# Mutating a minibinder against a Vibrionaceae exonuclease domain-containing protein

Target sequence, possibly one domain of the full protein: MTKKNEKVHFSPNEICIIDVEATGLSPDSHPIEIAFLSLTDEEDSFLINPESVNYWTHWDGNAQDVHGISREECVENGISVYEAAQRLNNQLRGCLLISDAAGFDGWWIDVLFEAADLEQEFNVIDLADFVFGTGQDPAKMNEFFKFKEENTIPHRALADCKIIKDSAIKAGIFKEKYE

Starting minibinder, 68 residues: MSIEKLLGLSFYKRVEIDGEYVLLYVKFFKDGDKLKVRFVDVEDPDNVYVEEVTEEEMEEILFELAYR

This is the structural model for those sequences.
């Protein structure tokens, strides 16, 4: 339940699409790529070095076939878990993050912040919950998925964020431009 | 993450049923010793389908939800 004094109004620059790529779907999976894209087109993306956490050893080849990211690439080019969590908090503190699969993305963000031993300073909700919570027509979610399915999904976090935002705009969930 | 945390998560999935696309709210839960999945039609929430699943079947459903 929402607590007293919880923020209930968000400007467009405080609403962001978030997407996470992870090593798989097992209980010991962990994130490897995170991106966000605000409704005003501010964006960020980064890889996470799994060796920054000594118990992050999971790696599923089936997931790698989907996202195309090797563990070696994450080790070489990724930032530490602590840097990733800090970067997210610094940029997204007080923002509302919207995921089209928050059951997964929220899970992997929890894994990140637990490993970093930091408090998450933003909220992640499902796009469907945003649509319903703002009183919009539930049929827009069906349209959103229809438009999303018309894309070739690269399964890379920032590119996926752009497809998600574009599909939500086409479904009428967000405006094409915010003034 | 334990299987108990996974049971606390909820998902949405667009599926084709009888030639029409339907948005389902999906949640895994336990009923005694049995692992189950509940599907609820978002636009007709009295239309509920529950199925008992094995852990392997749950993993298959999760894969479809994640990589659809």
């Amino acid at each position: 339940m929402t607590k007293k004094n919880e923020k209930v109004h968000f400007s467009p620059n405080e609403i962001c699409i978030i997407d996470v790529e992870a090593t798989g779907l097992s209980p010991d999976s962990h994130p490897i790529e995170i991106a966000f894209l605000s409704l005003t087109d501010e964006e960020d993306s980064f890889l996470i070095n799994p060796e920054s956490v000594n118990y992050w050893t999971h790696w599923d080849g089936n997931a790698q076939d989907v996202h195309g990211i090797s563990r070696e690439e994450c080790v070489e080019n990724g930032i530490s878990v602590y840097e990733a969590a800090q970067r997210l908090n610094n940029q997204l503190r007080g923002c509302l993050l919207i995921s089209d699969a928050a059951g997964f993305d929220g899970w992997w963000i929890d894994v990140l912040f637990e490993a970093a031993d930091l408090e998450q300073e933003f909220n992640v909700i499902d796009l469907a919950d945003f649509v319903f919570g703002t009183g919009q027509d539930p049929a827009k979610m069906n349209e959103f998925f229809k438009f999303k399915e018309e894309n070739t999904i690269p399964h890379r976090a920032l590119a996926d964020c752009k497809i998600i935002k574009d599909s939500a705009i086409k479904a009428g969930i967000f405006k094409e431009k915010y003034e | 993450m334990s299987i108990e945390k996974l049971l606390g998560l909820s998902f949405y999935k667009r599926v084709e049923i009888d030639g029409e696309y339907v948005l389902l709210y999906v949640k895994f839960f336990k009923d005694g010793d049995k692992l189950k999945v509940r599907f609820v039609d978002v636009e007709d929430p009295d239309n509920v389908y529950v199925e008992e699943v094995t852990e392997e079947e749950m993993e298959e459903i999760l894969f479809e939800l994640a990589y659809r």

The site on the target had two main patches. Leu25, Pro27, Phe104 and Trp107 offered a largely nonpolar surface to the binder's N-terminal region and second helix. The binder's strands met the other patch, where target Phe132, Met141 and Phe145 lay among the polar Asp126, Asp129, Asn142 and Glu149.

All structures and binding effects here were computed by a structure prediction model, not measured. Each variant was made from the best design so far, called the parent sequence, and all mutations were in the binder.

## Lys5His/Leu9Asn/Leu62Phe/Ala66Leu

Lys5His/Leu9Asn/Leu62Phe/Ala66Leu scored below the starting design and was dropped. Lys5, in the binder's first helix, had formed a salt bridge with target Asp110, while loop residue Leu9 lay against target Trp107. In the second helix, Leu62 and Ala66 had both touched target Phe104. The model could not place the variant reliably, leaving the cause unresolved.

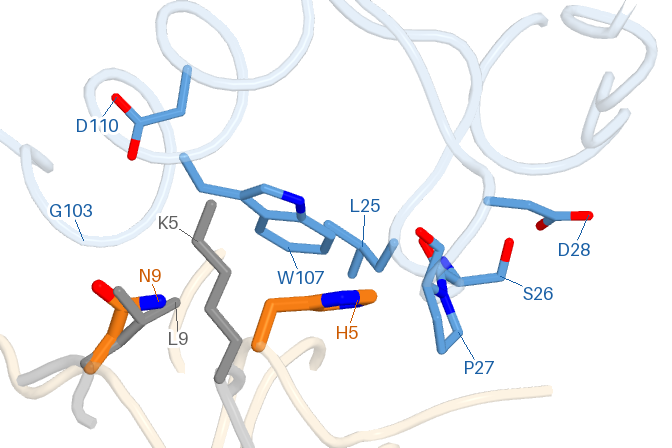
Lys5His and Leu9Asn, overlaid on the earlier pose near target Trp107 and Asp110, with old side chains gray, new ones orange and target residues blue. These views use one predicted model apiece and draw its polar contacts as dashes; the text counts only contacts that most of the models share.

## Leu62Asn

Leu62Asn alone was predicted to destabilize the complex greatly, so the parent sequence stayed. The leucine had rested against target Phe104, and the variant had no dependable pose. A polar amide may be costly to bury beside that aromatic ring.

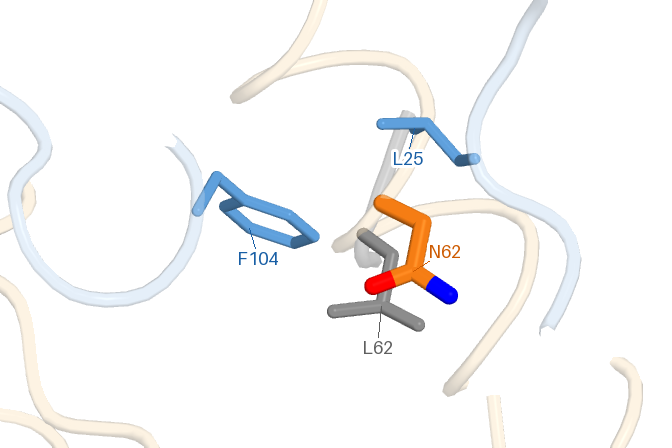
Leu62Asn beside target Leu25 and Phe104.

## Leu9Ala/Tyr12Asn/Val22Thr/Tyr67Val

By the model, Leu9Ala/Tyr12Asn/Val22Thr/Tyr67Val was less likely to bind, and it was discarded. Tyr12, on the binder's first strand, had hydrogen-bonded to target Asp129 and lain against Asp126, Ala128 and Phe132. Binder Tyr67 had covered target Leu25 and Val66, whereas binder Val22 only grazed target Asn142. Shrinking Leu9 and both tyrosines plausibly removed useful packing, but the new pose was too uncertain to tell.

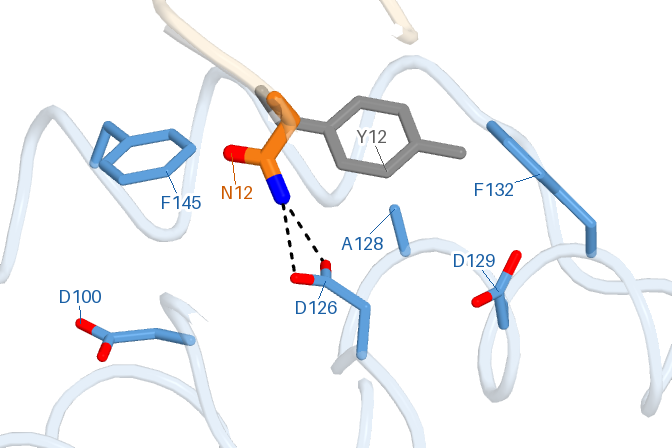
Tyr12Asn among target Asp126, Ala128, Asp129 and Phe132.

## Leu23Val

Leu23Val scored far above the parent sequence and replaced it. On the second strand, leucine had contacted target Met141 and Phe145; valine kept both and added Asn142. Valine is shorter and favors strand conformations, so it may have let the sheet settle more snugly against this target helix.

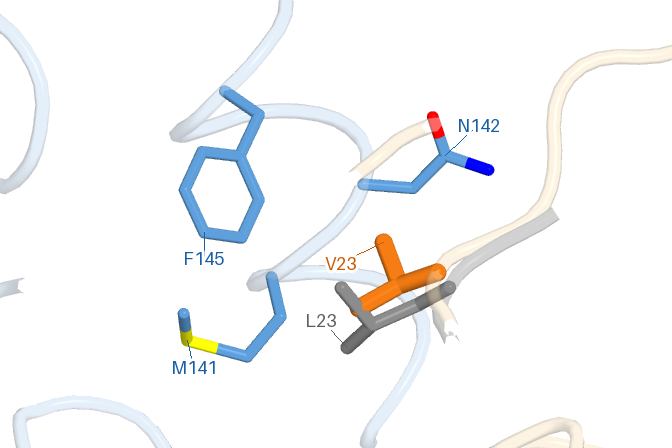
Leu23Val facing target Met141, Asn142 and Phe145.

## Leu9Lys/Val23Leu

Leu9Lys/Val23Leu was inferior by the score, and Val23 stayed. Binder Lys9 still touched target Trp107 and gained a salt bridge with Asp110, but the restored leucine reached only target Met141. Binder Tyr12 also lost target Phe145, and binder Met1 lost its hold on target Pro27 and Trp107. This fit a preference for valine at position 23, although the lysine's effect was not isolated.

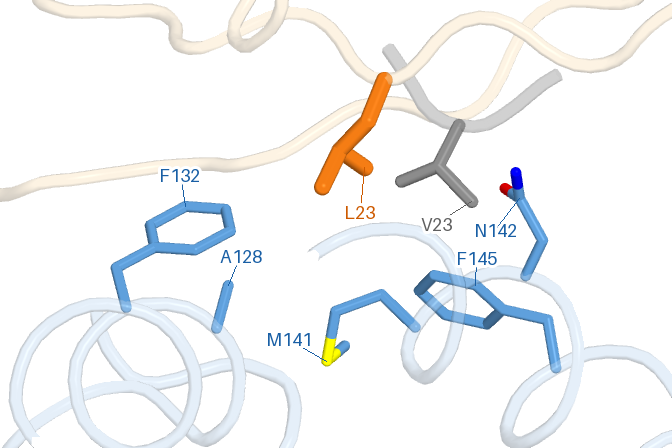
Val23Leu with target Phe132, Met141, Asn142 and Phe145.

## Leu9Ala/Ser10Asn/Leu62Arg/Tyr67Trp

Leu9Ala/Ser10Asn/Leu62Arg/Tyr67Trp was predicted to destabilize the complex and was not kept. New hydrogen bonds joined binder Asn10 to target Asp129 and binder Arg62 to the backbone of target Leu25. However, Ala9 no longer reached target Trp107, and Trp67 made no stable contact where tyrosine had met target Leu25, Val66 and His155. The added polar contacts apparently did not repay the lost packing.

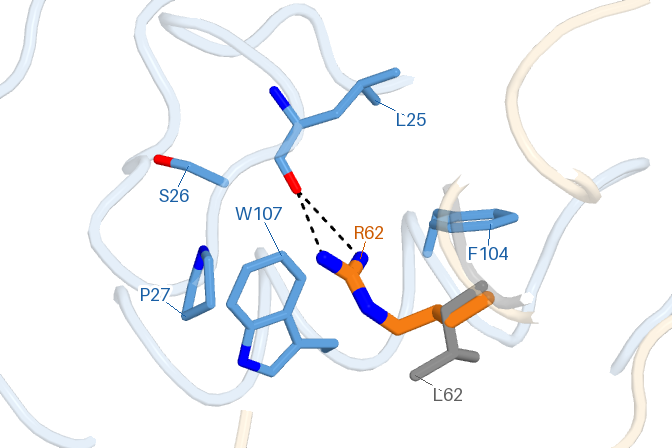
Leu62Arg near target Leu25 and Phe104, with the old binder overlaid on the new pose.

## Tyr12Asn/Arg14His

Tyr12Asn/Arg14His scored far below the parent sequence, which remained in place. Besides shrinking the well-packed tyrosine, it removed a first-strand arginine that had hydrogen-bonded to target Asn142, lain along Phe145 and Lys146, and formed a salt bridge with Glu149. Histidine, shorter and mostly neutral, would probably struggle to do the same. No reliable pose emerged, and either mutation could have been responsible.

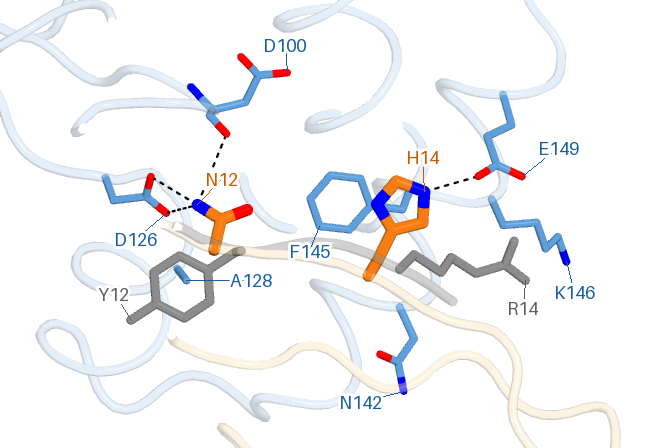
Tyr12Asn and Arg14His with target Asp126, Asn142, Phe145 and Glu149.

## Ser2Tyr

Ser2Tyr scored about level with the parent sequence and was not adopted. In the N-terminal loop, tyrosine leaned on target Pro27, which serine had only brushed, but binder Met1 lost its backbone hydrogen bond to that proline. Gain and loss may have canceled out.

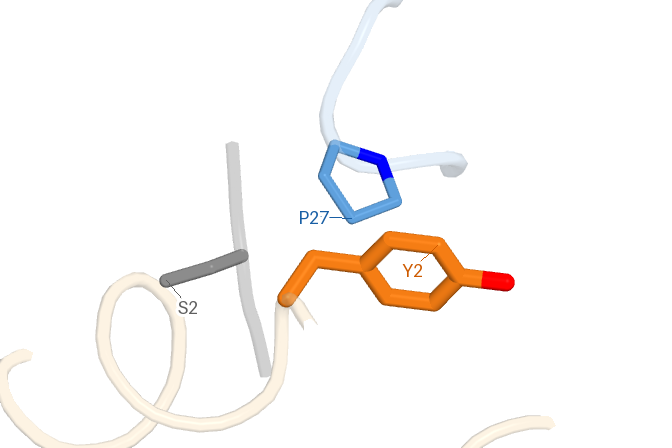
Ser2Tyr beside target Pro27.

## Tyr12Leu/Leu62Ile

The model rated Tyr12Leu/Leu62Ile far less likely to bind, and it was dropped. Its placement was uncertain, but leucine could supply neither tyrosine's flat ring nor its hydrogen bond to target Asp129. Isoleucine, branched close to the backbone, might also have suited the helix beside target Phe104 less well.

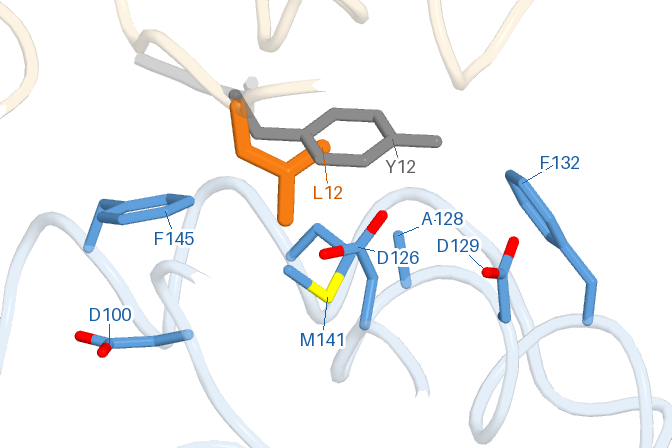
Tyr12Leu among target Asp126, Asp129, Phe132 and Phe145.

## Tyr12Trp/Leu65Ile

Tyr12Trp/Leu65Ile was far inferior by the score and was set aside. Tryptophan kept much of tyrosine's packing, but lost target Phe145 and hydrogen-bonded to Asp126 instead of Asp129. In the binder's second helix, Ile65 touched target Phe104 as leucine had. An aromatic ring alone may be insufficient at position 12, though isoleucine could have shared the blame.

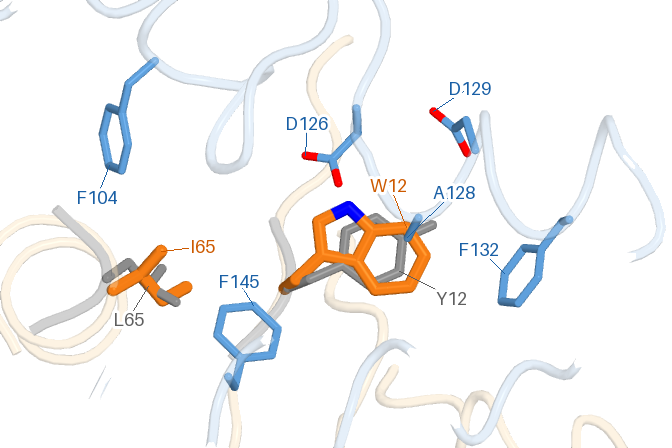
Tyr12Trp and Leu65Ile with target Phe104, Asp126, Asp129 and Phe145.

## Lys5Asp/Phe39Tyr

Lys5Asp/Phe39Tyr was predicted to stabilize the complex, and both mutations joined Val23 in the parent sequence. Lys5 had by then only skimmed target Trp107 and Asp110, whereas Asp5 sat against Trp107. Binder Met1 moved its backbone hydrogen bond from target Pro27 to Leu25 and gained contact with Phe104. Position 39, on the third strand, had no lasting target contact before or after. A reseated N-terminus might explain the gain, but neither mutation was tested alone.

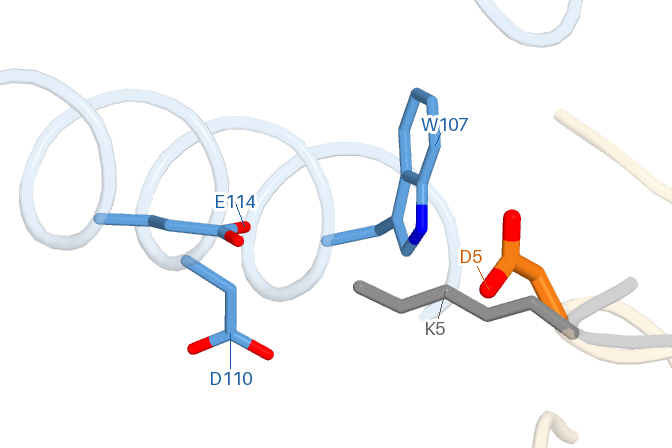
Lys5Asp near target Trp107, Asp110 and Glu114.

## Leu9Pro

Leu9Pro scored below the new parent sequence and was not retained. Leucine had touched target Gly103 and Trp107, while proline reached only Gly103. Lost packing against the indole ring, or a stiffer loop, may have been the cost in this background.

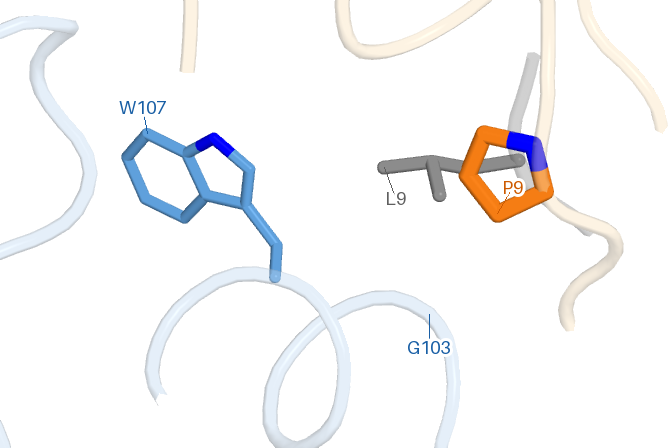
Leu9Pro beside target Gly103 and Trp107.

## Phe11Tyr/Pro45Leu

Phe11Tyr/Pro45Leu made binding less likely, by the model, and the parent sequence stood. On the first strand, tyrosine kept phenylalanine's contacts with target Gly103 and Phe104, while neither residue at loop position 45 engaged the target consistently. Binder Leu6 gained packing, but Met1 lost target Phe104 and its backbone hydrogen bonds to target Leu25 and Ser26. The extra hydroxyl may have disturbed the N-terminus, although an indirect effect of Pro45Leu remained possible.

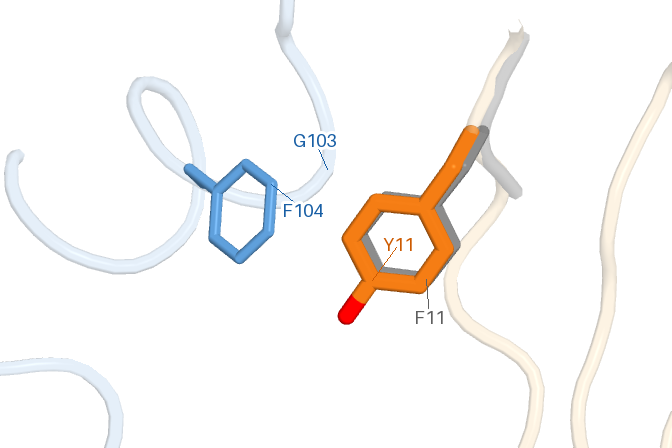
Phe11Tyr against target Gly103 and Phe104.

## Leu9Pro/Lys13Thr/Leu62Ala/Arg68Gln

Leu9Pro/Lys13Thr/Leu62Ala/Arg68Gln was superior by the score and became the parent sequence. The contacts did not explain why. Pro9 again lost target Trp107, Ala62 only grazed target Leu25 and Phe104, and terminal Gln68 gave up a salt bridge with target Glu149. Thr13, on the first strand, merely brushed target Phe145. Since Leu9Pro alone had scored lower, the other mutations evidently offset or altered its effect.

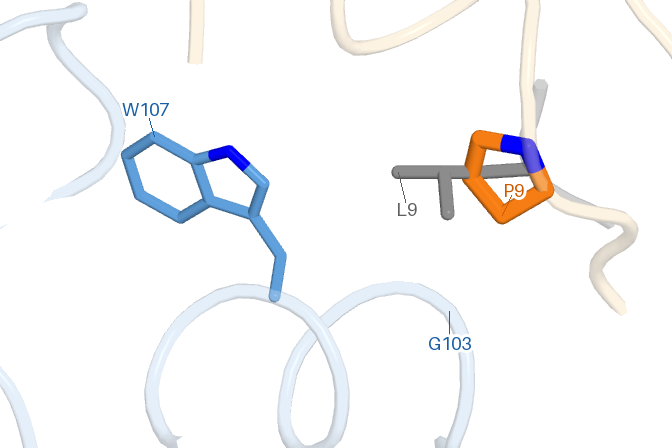
Leu9Pro with target Gly103 and Trp107.

## Glu43Ala/Leu65Asn

Glu43Ala/Leu65Asn was predicted to destabilize the complex severely and was discarded. Loop residue Glu43 had lain against target Pro138 and Ala139, contacts that alanine lost. Asn65 scarcely reached target Phe104, and binder Met1 lost that ring along with its backbone hydrogen bonds. Weakening both patches together probably outweighed the contacts gained by binder Asp5 and Arg14.

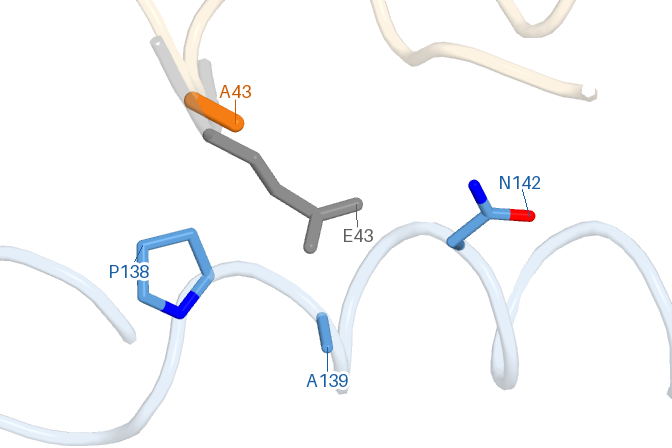
Glu43Ala near target Pro138, Ala139 and Asn142.

## The final design and what the predictions favor

The best design carried Lys5Asp/Leu9Pro/Lys13Thr/Leu23Val/Phe39Tyr/Leu62Ala/Arg68Gln and scored far above the start, with a confidently predicted interface.

Final sequence: MSIEDLLGPSFYTRVEIDGEYVVLYVKFFKDGDKLKVRYVDVEDPDNVYVEEVTEEEMEEIAFELAYQ

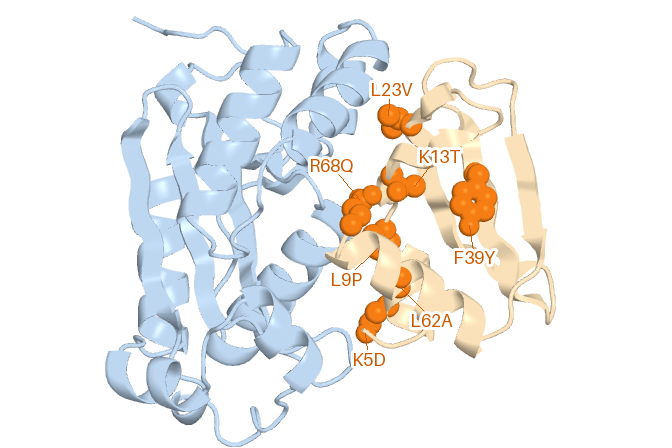
The final complex, with the target pale blue, the binder pale orange and side chains that differ from the start as orange spheres.

On the binder's strands, the predictions favored compact valine over leucine at position 23, against target Met141, Asn142 and Phe145. This was the only gain traced to a single mutation. They also favored keeping Tyr12, which combined ring packing with a hydrogen bond to target Asp129, and the long, positive Arg14, which reached target Glu149. Every variant replacing either scored lower, though always with other mutations present.

Around target Leu25 and Phe104, the favored surface was largely nonpolar, built from binder Phe11, Phe63, Leu65, Ala66 and Tyr67, with Met1 pairing its backbone with the target loop. Position 62 accepted leucine or, in combination, alanine. The predictions argued against asparagine there, and less directly at position 65, and against trading nonpolar packing for extra hydrogen bonds or salt bridges.